# Editing a minibinder against a Bradyrhizobium winged helix-turn-helix protein

The target was a winged helix-turn-helix domain-containing protein from Bradyrhizobium.

Target sequence: MLRRPRLLAPSVLSLGNVELHLGSNEAVVADTKILLRRREALILGALLMRRDRVITRAALIEEIYGFDDEIESNTLEAQVSRLRKKLLELGGDVEIRSMRGIGYILRLAPPR

Starting binder sequence: SEEEILFEFFRLVRAGDAEGLKKFLKRLKSGNSEEREMLYKWREKALRKYQELKAAKKKNEALAKALEIALKIFAEVLQ

Predicted starting complex, target first:
């Protein structure tokens, strides 16, 4: 599997207690290292690059699917729901919000 | 839906369906500003993938040929 080589640019995206290591499907959530499914890693990466900014559903689809990807039966919504559940269950301090009719945003979870 | 449109684009390119792709791209070119934006974005996506495949140690000759066909159709439609 090809990985992005170590460069001067950052190789880790983060928000709160969530980190994504570029070039791999590895994430750290509240000190727990996990291996995300390929599509989950792509979704999280796209959201982290735009933290606190809405990414439209269409733009997210364009970033996570490619010419050599098989057509999947799972919808984007199902994959986002799976990722959201993993972040919550591992104690992530971020939230993925659905902006009805628009897209998604990743932000720090609101204080209590 | 935009997701369905994108998957149809990928399907046409991967299949090497030149006539289907030509009709598809002409419809986008004649469409609204969002559809024309899709056309240019998808040409760039195809070009980048083609260049990646040409430079890669691993070869996917079938996909590279399909993308070469697609890029010729883009050029014809956008001329």
């Amino acid at each position: 599997m090809l990985r992005r080589p170590r460069l001067l640019a950052p190789s880790v995206l983060s928000l709160g207690n969530v980190e994504l290591h570029l070039g791999s499907n590895e994430a750290v959530v509240a000190d727990t290292k996990i291996l995300l499914r390929r599509r989950e890693a792509l979704i999280l990466g796209a959201l982290l690059m735009r933290r606190d900014r809405v990414i439209t559903r269409a733009a997210l689809i364009e970033e996570i699917y490619g010419f050599d990807d098989e057509i999947e039966s799972n919808t984007l919504e199902a994959q986002v729901s799976r990722l959201r559940k993993k972040l919550l269950e591992l104690g992530g301090d971020v939230e993925i919000r659905s902006m009805r009719g628009i897209g998604y945003i990743l932000r720090l979870a609101p204080p209590r | 839906s935009e997701e369905e449109i994108l998957f149809e684009f990928f399907r046409l390119v991967r299949a090497g369906d030149a006539e289907g792709l030509k009709k598809f791209l002409k419809r986008l070119k004649s469409g609204n500003s969002e559809e024309r934006e899709m056309l240019y974005k998808w040409r760039e996506k195809a070009l980048r993938k083609y260049q990646e495949l040409k430079a890669a140690k691993k070869k996917n000759e079938a996909l590279a040929k399909a993308l070469e066909i697609a890029l010729k159709i883009f050029a014809e439609v956008l001329q």

Nothing here was measured experimentally; the structures and binding effects are all computational predictions.

## L67F

Predicted binding worsened with L67F. Binder L67, on helix 4, had packed against F67 in a target loop. The variant could not be placed reliably on the target, so crowding by the larger ring was only a possible explanation. The starting design remained the parent sequence.

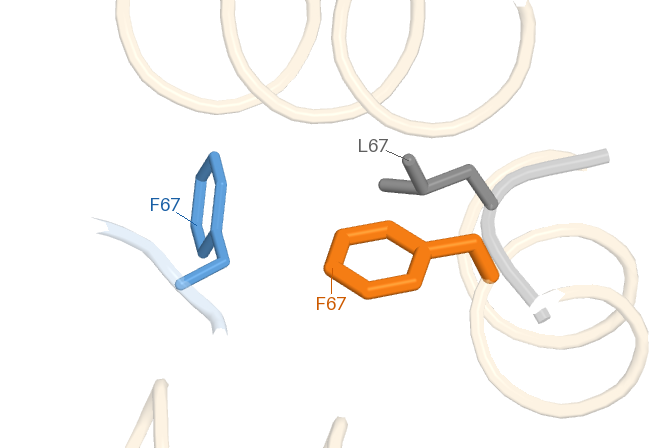
Binder edit L67F beside target F67, with the old side chain in gray, the new one in orange and the target in blue. Dashes in these pictures mark polar contacts in a single prediction; the text follows the consensus of the predictions, so the two can differ.

## R14D

R14D was predicted to be detrimental to binding. From helix 1, the arginine had hydrogen-bonded to the backbone of target F67 and D69 while lying against F67. Aspartate gave no dependable complex and was dropped. It probably lost those bonds and brought negative charge toward an already acidic loop.

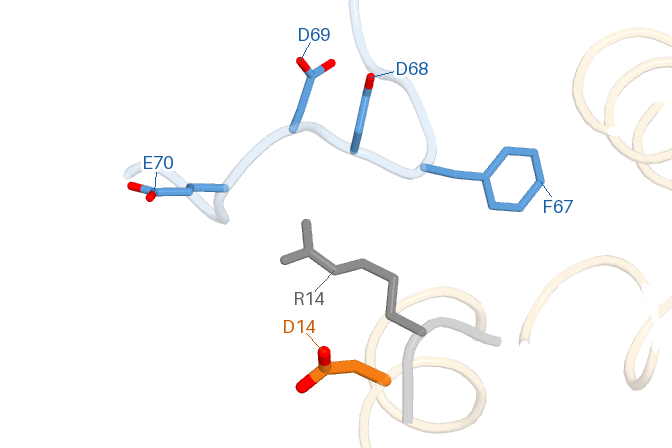
R14D laid onto the parent's pose, with target F67, D68, D69 and E70.

## E3K, K49R and A56S

Together, E3K, K49R and A56S made a better predicted binder than the parent sequence. On helix 1, E3 had formed a salt bridge with target R57 and touched I61, but sat near the like charge of target E77. K3 kept the I61 contact, packed against target Y65 and hydrogen-bonded to the backbone of E72 and N74.

On helix 3, R49 did what the lysine had done, resting on target F67 and pairing with D68. Binder loop position 56 made no lasting contact either way. Elsewhere, binder E2 picked up a salt bridge to target R57, F7 reached target D69 and E70, and L63 lost its contact with target D68.

The charge reversal was a plausible source of the gain, but no variant isolated it. All three edits were carried forward.

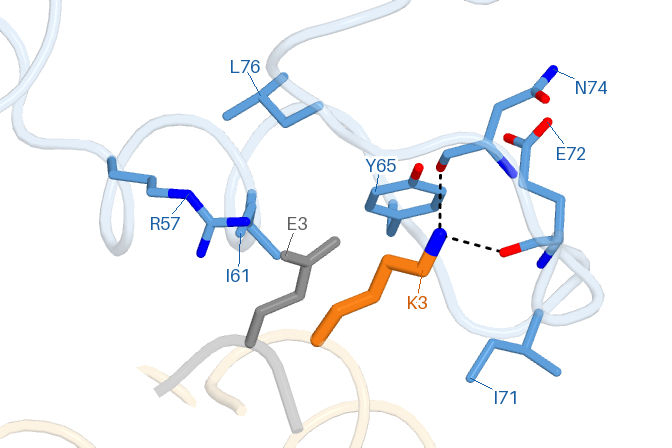
E3K with target R57, I61, Y65, I71, E72, N74 and L76.

## L63F

The L63F variant's computed affinity sank far below that of the parent sequence. L63, on helix 4, had been one of the side chains around target F67. No trustworthy model of the new complex emerged, but a rigid ring may have intruded on the space that target residue needed. Leucine stayed.

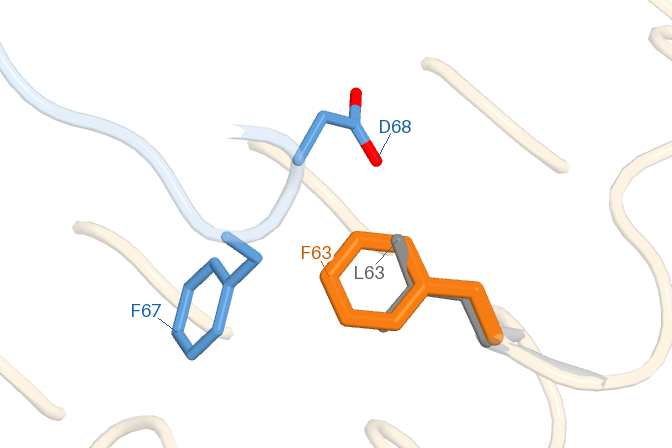
L63F laid onto the parent's pose, with target F67 and D68.

## K41R

K41R seemed to enhance affinity in the predictions. The helix 3 lysine had simply leaned against target E62, whereas arginine formed a salt bridge with it. Binder L6 also gained packing against that glutamate. The longer reach and broad guanidinium group of arginine probably met the carboxylate better, and the edit joined the parent sequence.

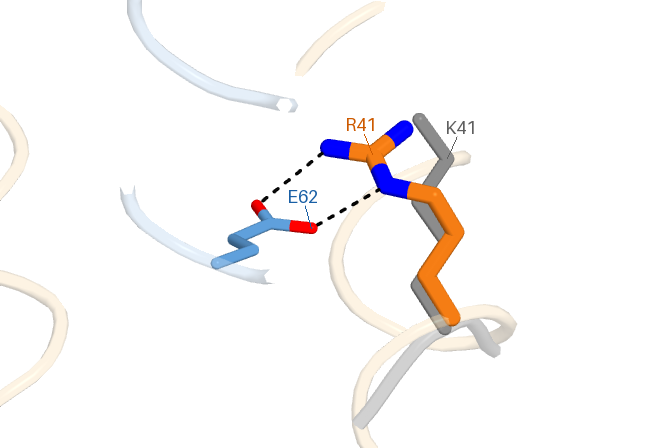
K41R with target E62.

## L6D, F9V and K45Y

Modelled binding worsened sharply with L6D, F9V and K45Y, and none was kept. On helix 1, L6 had covered target I61 and E62, and F9 had touched target F67. On helix 3, K45 had lain against that same ring while hydrogen-bonding to the backbone of target E62 and Y65.

The variant had no well-defined placement. A charge against target I61, a smaller side chain beside target F67 and the loss of the lysine's amino group could each have contributed.

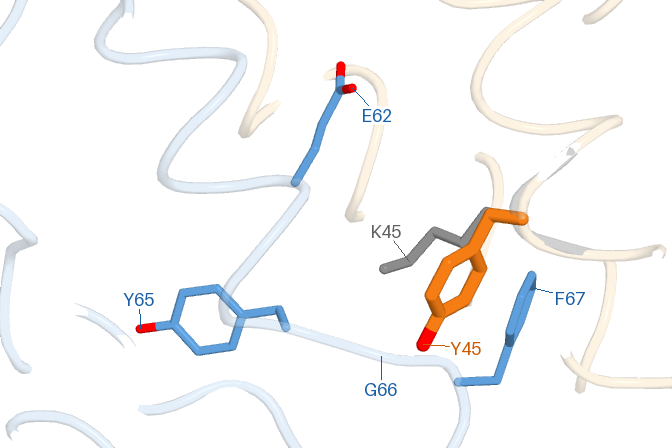
K45Y laid onto the parent's pose, with target E62, Y65, G66 and F67.

## R41V, R49A and L63G

The combination of R41V, R49A and L63G was predicted to be strongly detrimental. It removed the arginines that paired with target E62 and D68, along with the packing of R49 and L63 against target F67. Glycine may also have loosened helix 4. With no reliable complex and three simultaneous edits, the causes could not be separated, and the parent sequence stood.

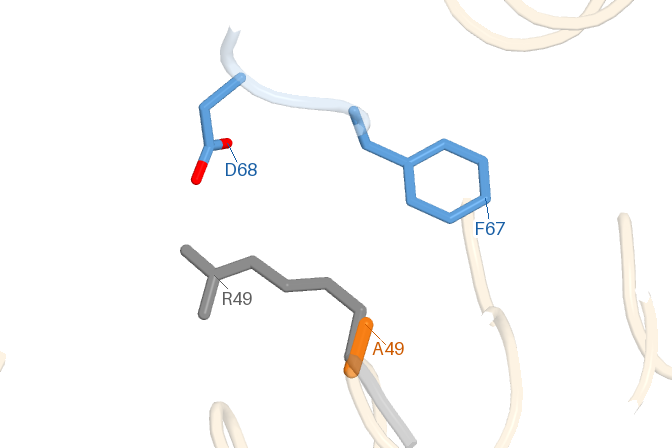
R49A laid onto the parent's pose, with target F67 and D68.

## L67F on the updated parent sequence

This time, L67F gave a better predicted binder than the parent sequence. The new binder F67 packed against target F67, as the leucine had. Binder R14 gained packing on that target ring and a salt bridge to target D68, while binder L63 lost touch with the ring.

The same edit had hurt the starting design, so its effect depended on some or all of E3K, K41R, K49R and A56S. Perhaps they had seated the target loop in a way that let the two rings meet, though the contacts did not establish this. The edit was carried forward.

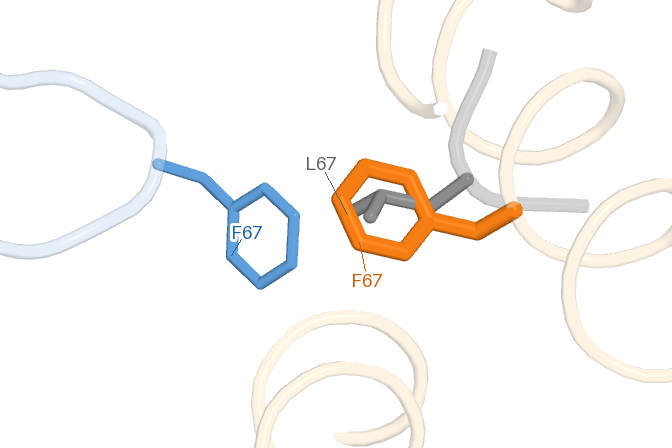
Binder edit L67F with target F67.

## F10I, R49H and F67L

With F10I, R49H and F67L, predicted affinity fell far below the parent's. F10, on helix 1, had spanned target Y65, G66 and F67, binder R49 had paired with target D68, and binder F67 had met target F67. The new arrangement was uncertain, but losing two aromatic surfaces and a dependable positive charge plausibly loosened the hold on the loop. The variant was discarded.

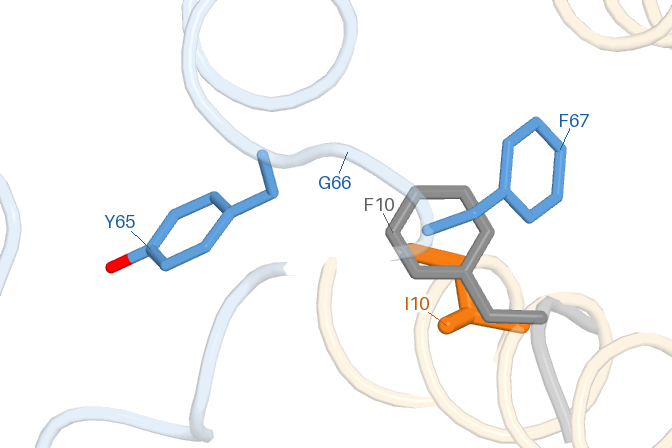
F10I with target Y65, G66 and F67.

## F67H

F67H appeared to diminish computed affinity greatly. Binder F67 had offered target F67 a nonpolar ring, and with histidine there was no convincing docked structure. The smaller, more polar imidazole was presumably a poor partner, suggesting that aromaticity alone was not enough. Phenylalanine was retained.

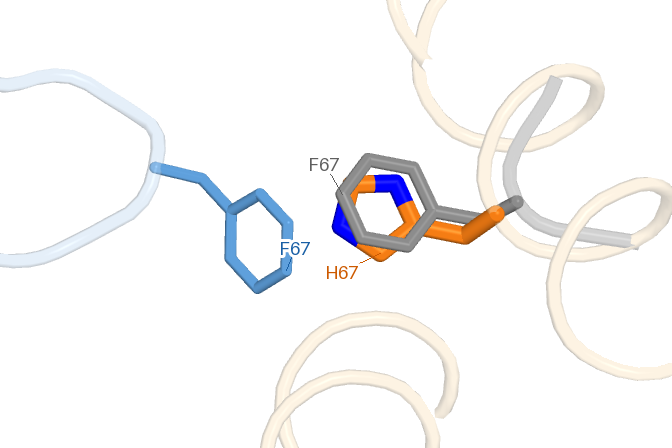
Binder edit F67H laid onto the parent's pose, with target F67.

## A46F

Predicted binding became much worse with A46F. The methyl group of A46, on helix 3, had sat directly against target F67. The variant's contacts could not be assigned, but a phenyl ring here probably filled the hollow that the target's ring had occupied. The parent sequence kept alanine.

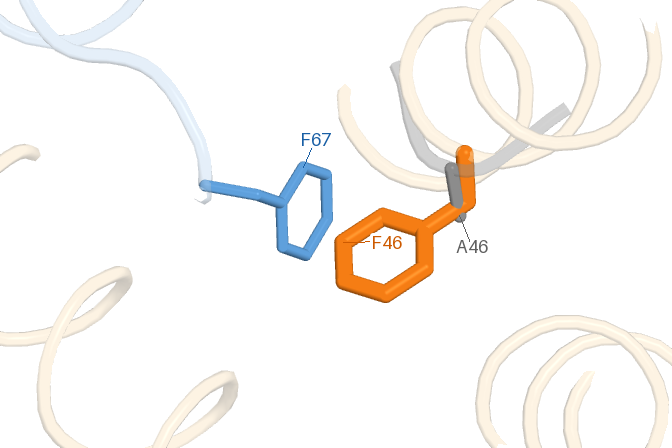
A46F laid onto the parent's pose, with target F67.

## L6V, F10L and A46G

For modelled binding, L6V, F10L and A46G were highly detrimental as a set. Each shrank a contacting residue: L6 against target I61 and E62, F10 along target Y65 to F67, and A46 against target F67. No clear binding mode remained, perhaps because the surfaces no longer fitted closely or because glycine weakened helix 3. None was adopted.

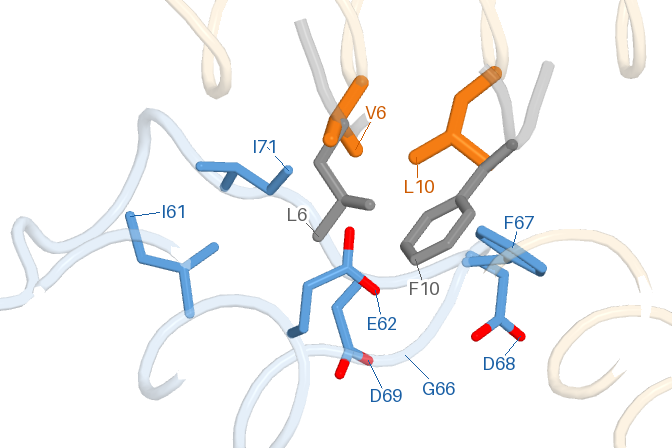
F10L and L6V with target I61, E62, G66, F67, D68, D69 and I71.

## R49E

R49E made a far poorer predicted binder than the parent sequence. Arginine had both packed against target F67 and formed a salt bridge with D68. Glutamate would be expected to repel that aspartate, although the model was too uncertain to show it. Arginine stayed.

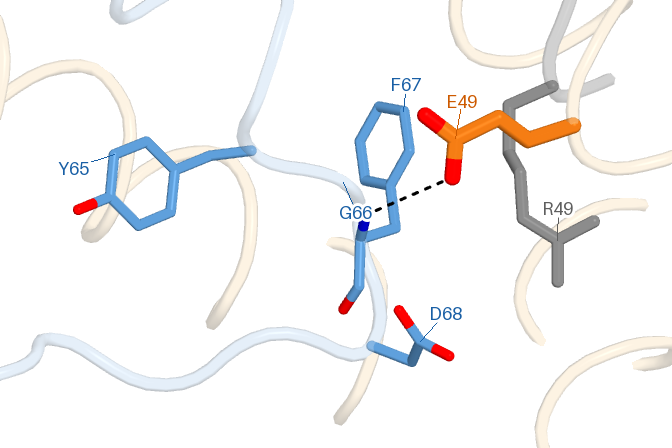
R49E with target Y65, G66, F67 and D68.

## F10D

The F10D variant's expected affinity dropped far below the parent's. The binder's ring had provided a broad surface for target Y65, G66 and F67. Aspartate yielded no settled complex and was set aside. It was probably too small and polar to replace that surface, and its charge ill suited the acidic residues nearby.

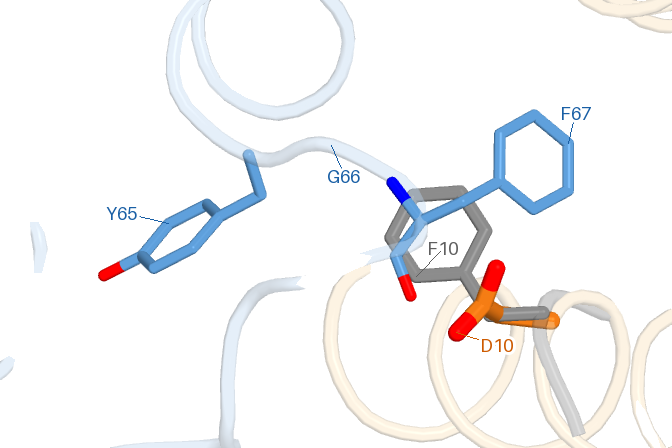
F10D laid onto the parent's pose, with target Y65, G66 and F67.

## F7D

F7D seemed to cut predicted affinity severely. F7, on helix 1, had packed against target Y65, D69, E70 and I71. The variant could not be positioned with confidence, but aspartate likely gave up the nonpolar packing while facing two target carboxylates. The parent sequence was unchanged.

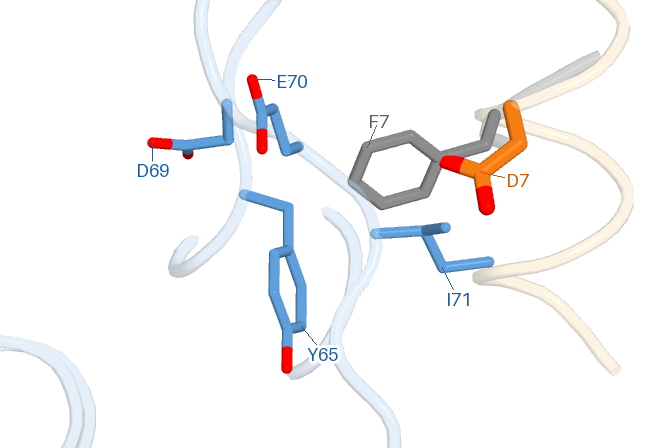
F7D laid onto the parent's pose, with target Y65, D69, E70 and I71.

## L6V, K45Q and F67N

Computed binding deteriorated greatly with L6V, K45Q and F67N. Valine shortened the side chain facing target I61 and E62, glutamine replaced the charged donor to the backbone of target E62 and Y65, and asparagine took a ring away from target F67. Any of these could have mattered, and there was no reliable structure to consult. The edits were not kept.

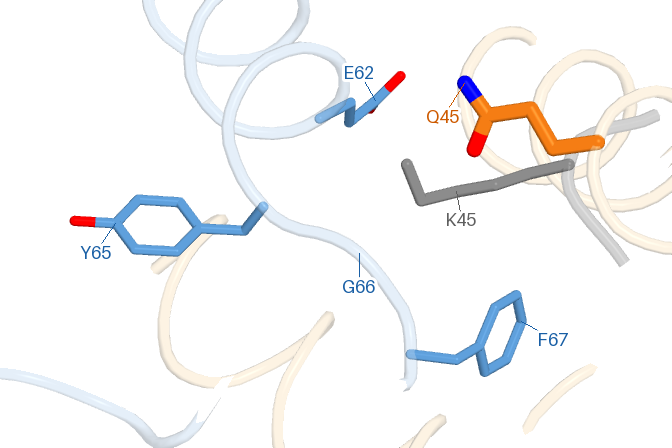
K45Q laid onto the parent's pose, with target E62, Y65, G66 and F67.

## F7N, F9M and F67Y

F7N, F9M and F67Y together were very detrimental to predicted binding. Binder F7 had lain against target Y65 and D69 to I71, while binder F9 and F67 had both touched target F67. The new geometry was unresolved. Lost rings at positions 7 and 9, or a hydroxyl in nonpolar surroundings at 67, may have been responsible. The parent sequence stood.

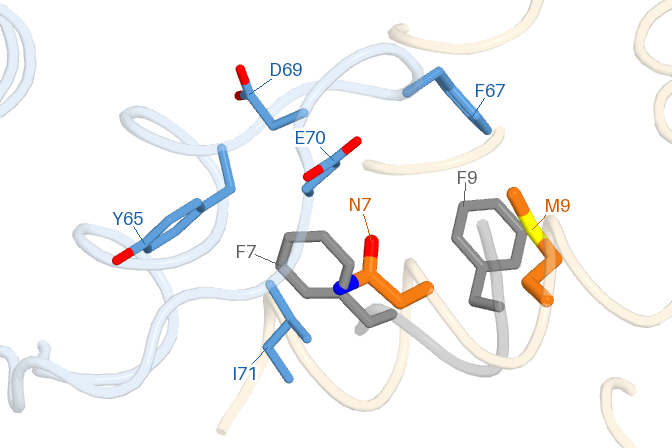
F7N and F9M laid onto the parent's pose, with target Y65, F67, D69, E70 and I71.

## L6M

With L6M, the design was predicted to be a much poorer binder than the parent sequence. Leucine had packed against target I61 and E62, and methionine produced no credible complex. The branched shape may have mattered, but the contacts did not explain so large a loss from so mild an edit. Leucine was retained.

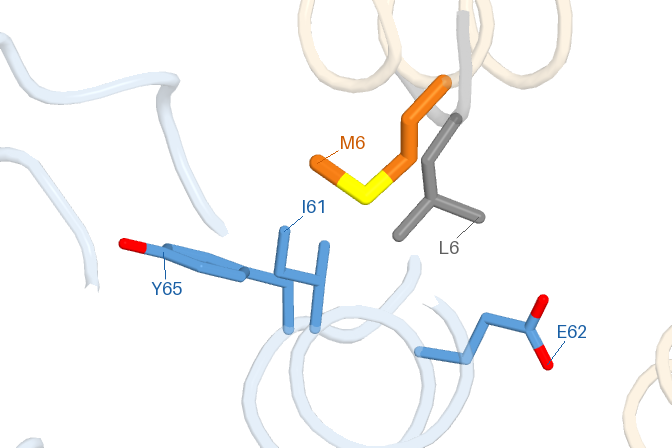
L6M with target I61, E62 and Y65.

## The final design and what the target wants

The best design carried E3K, K41R, K49R, A56S and L67F. It was predicted to bind far better than the start, and its interface was modelled with confidence.

Final binder sequence: SEKEILFEFFRLVRAGDAEGLKKFLKRLKSGNSEEREMLYRWREKALRRYQELKASKKKNEALAKAFEIALKIFAEVLQ

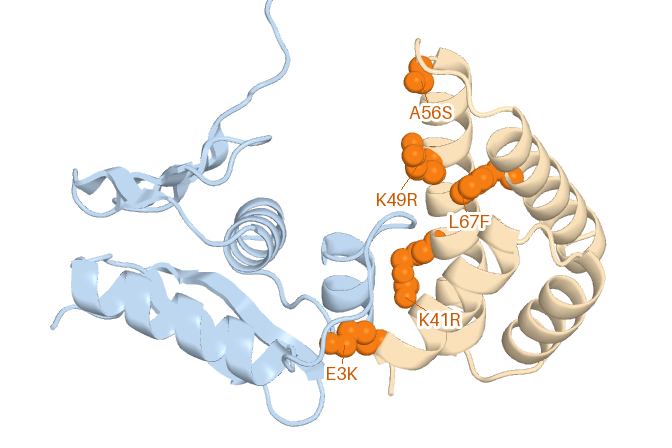
The whole final complex, with the target in pale blue, the binder in pale orange and the side chains that differ from the start as orange spheres.

The predictions favored a binder that enclosed target F67, using F9, F10, V13, A46 and its own F67, flanked by the long side chains of R14, K45 and R49. Position 46 suited a small alanine. Position 67 did best as phenylalanine, but only once the earlier edits were present. Next to this pocket, the models preferred leucine at 6 against target I61 and E62, and a phenyl ring at 7 against target Y65 and I71.

Around that nonpolar center, they favored mostly positive side chains: R14 and R49 for target D68, R41 for target E62, and K3 and K45 for the target backbone. Binder W42 added a hydrogen bond to target E62, and E2 supplied a negative charge where the target offered R57.

The predictions argued against acidic residues at binder positions 7, 10, 14 and 49, bulky rings at 46 and 63, histidine at 67 and even methionine at 6. Trimming several contacting side chains at once was also disfavored.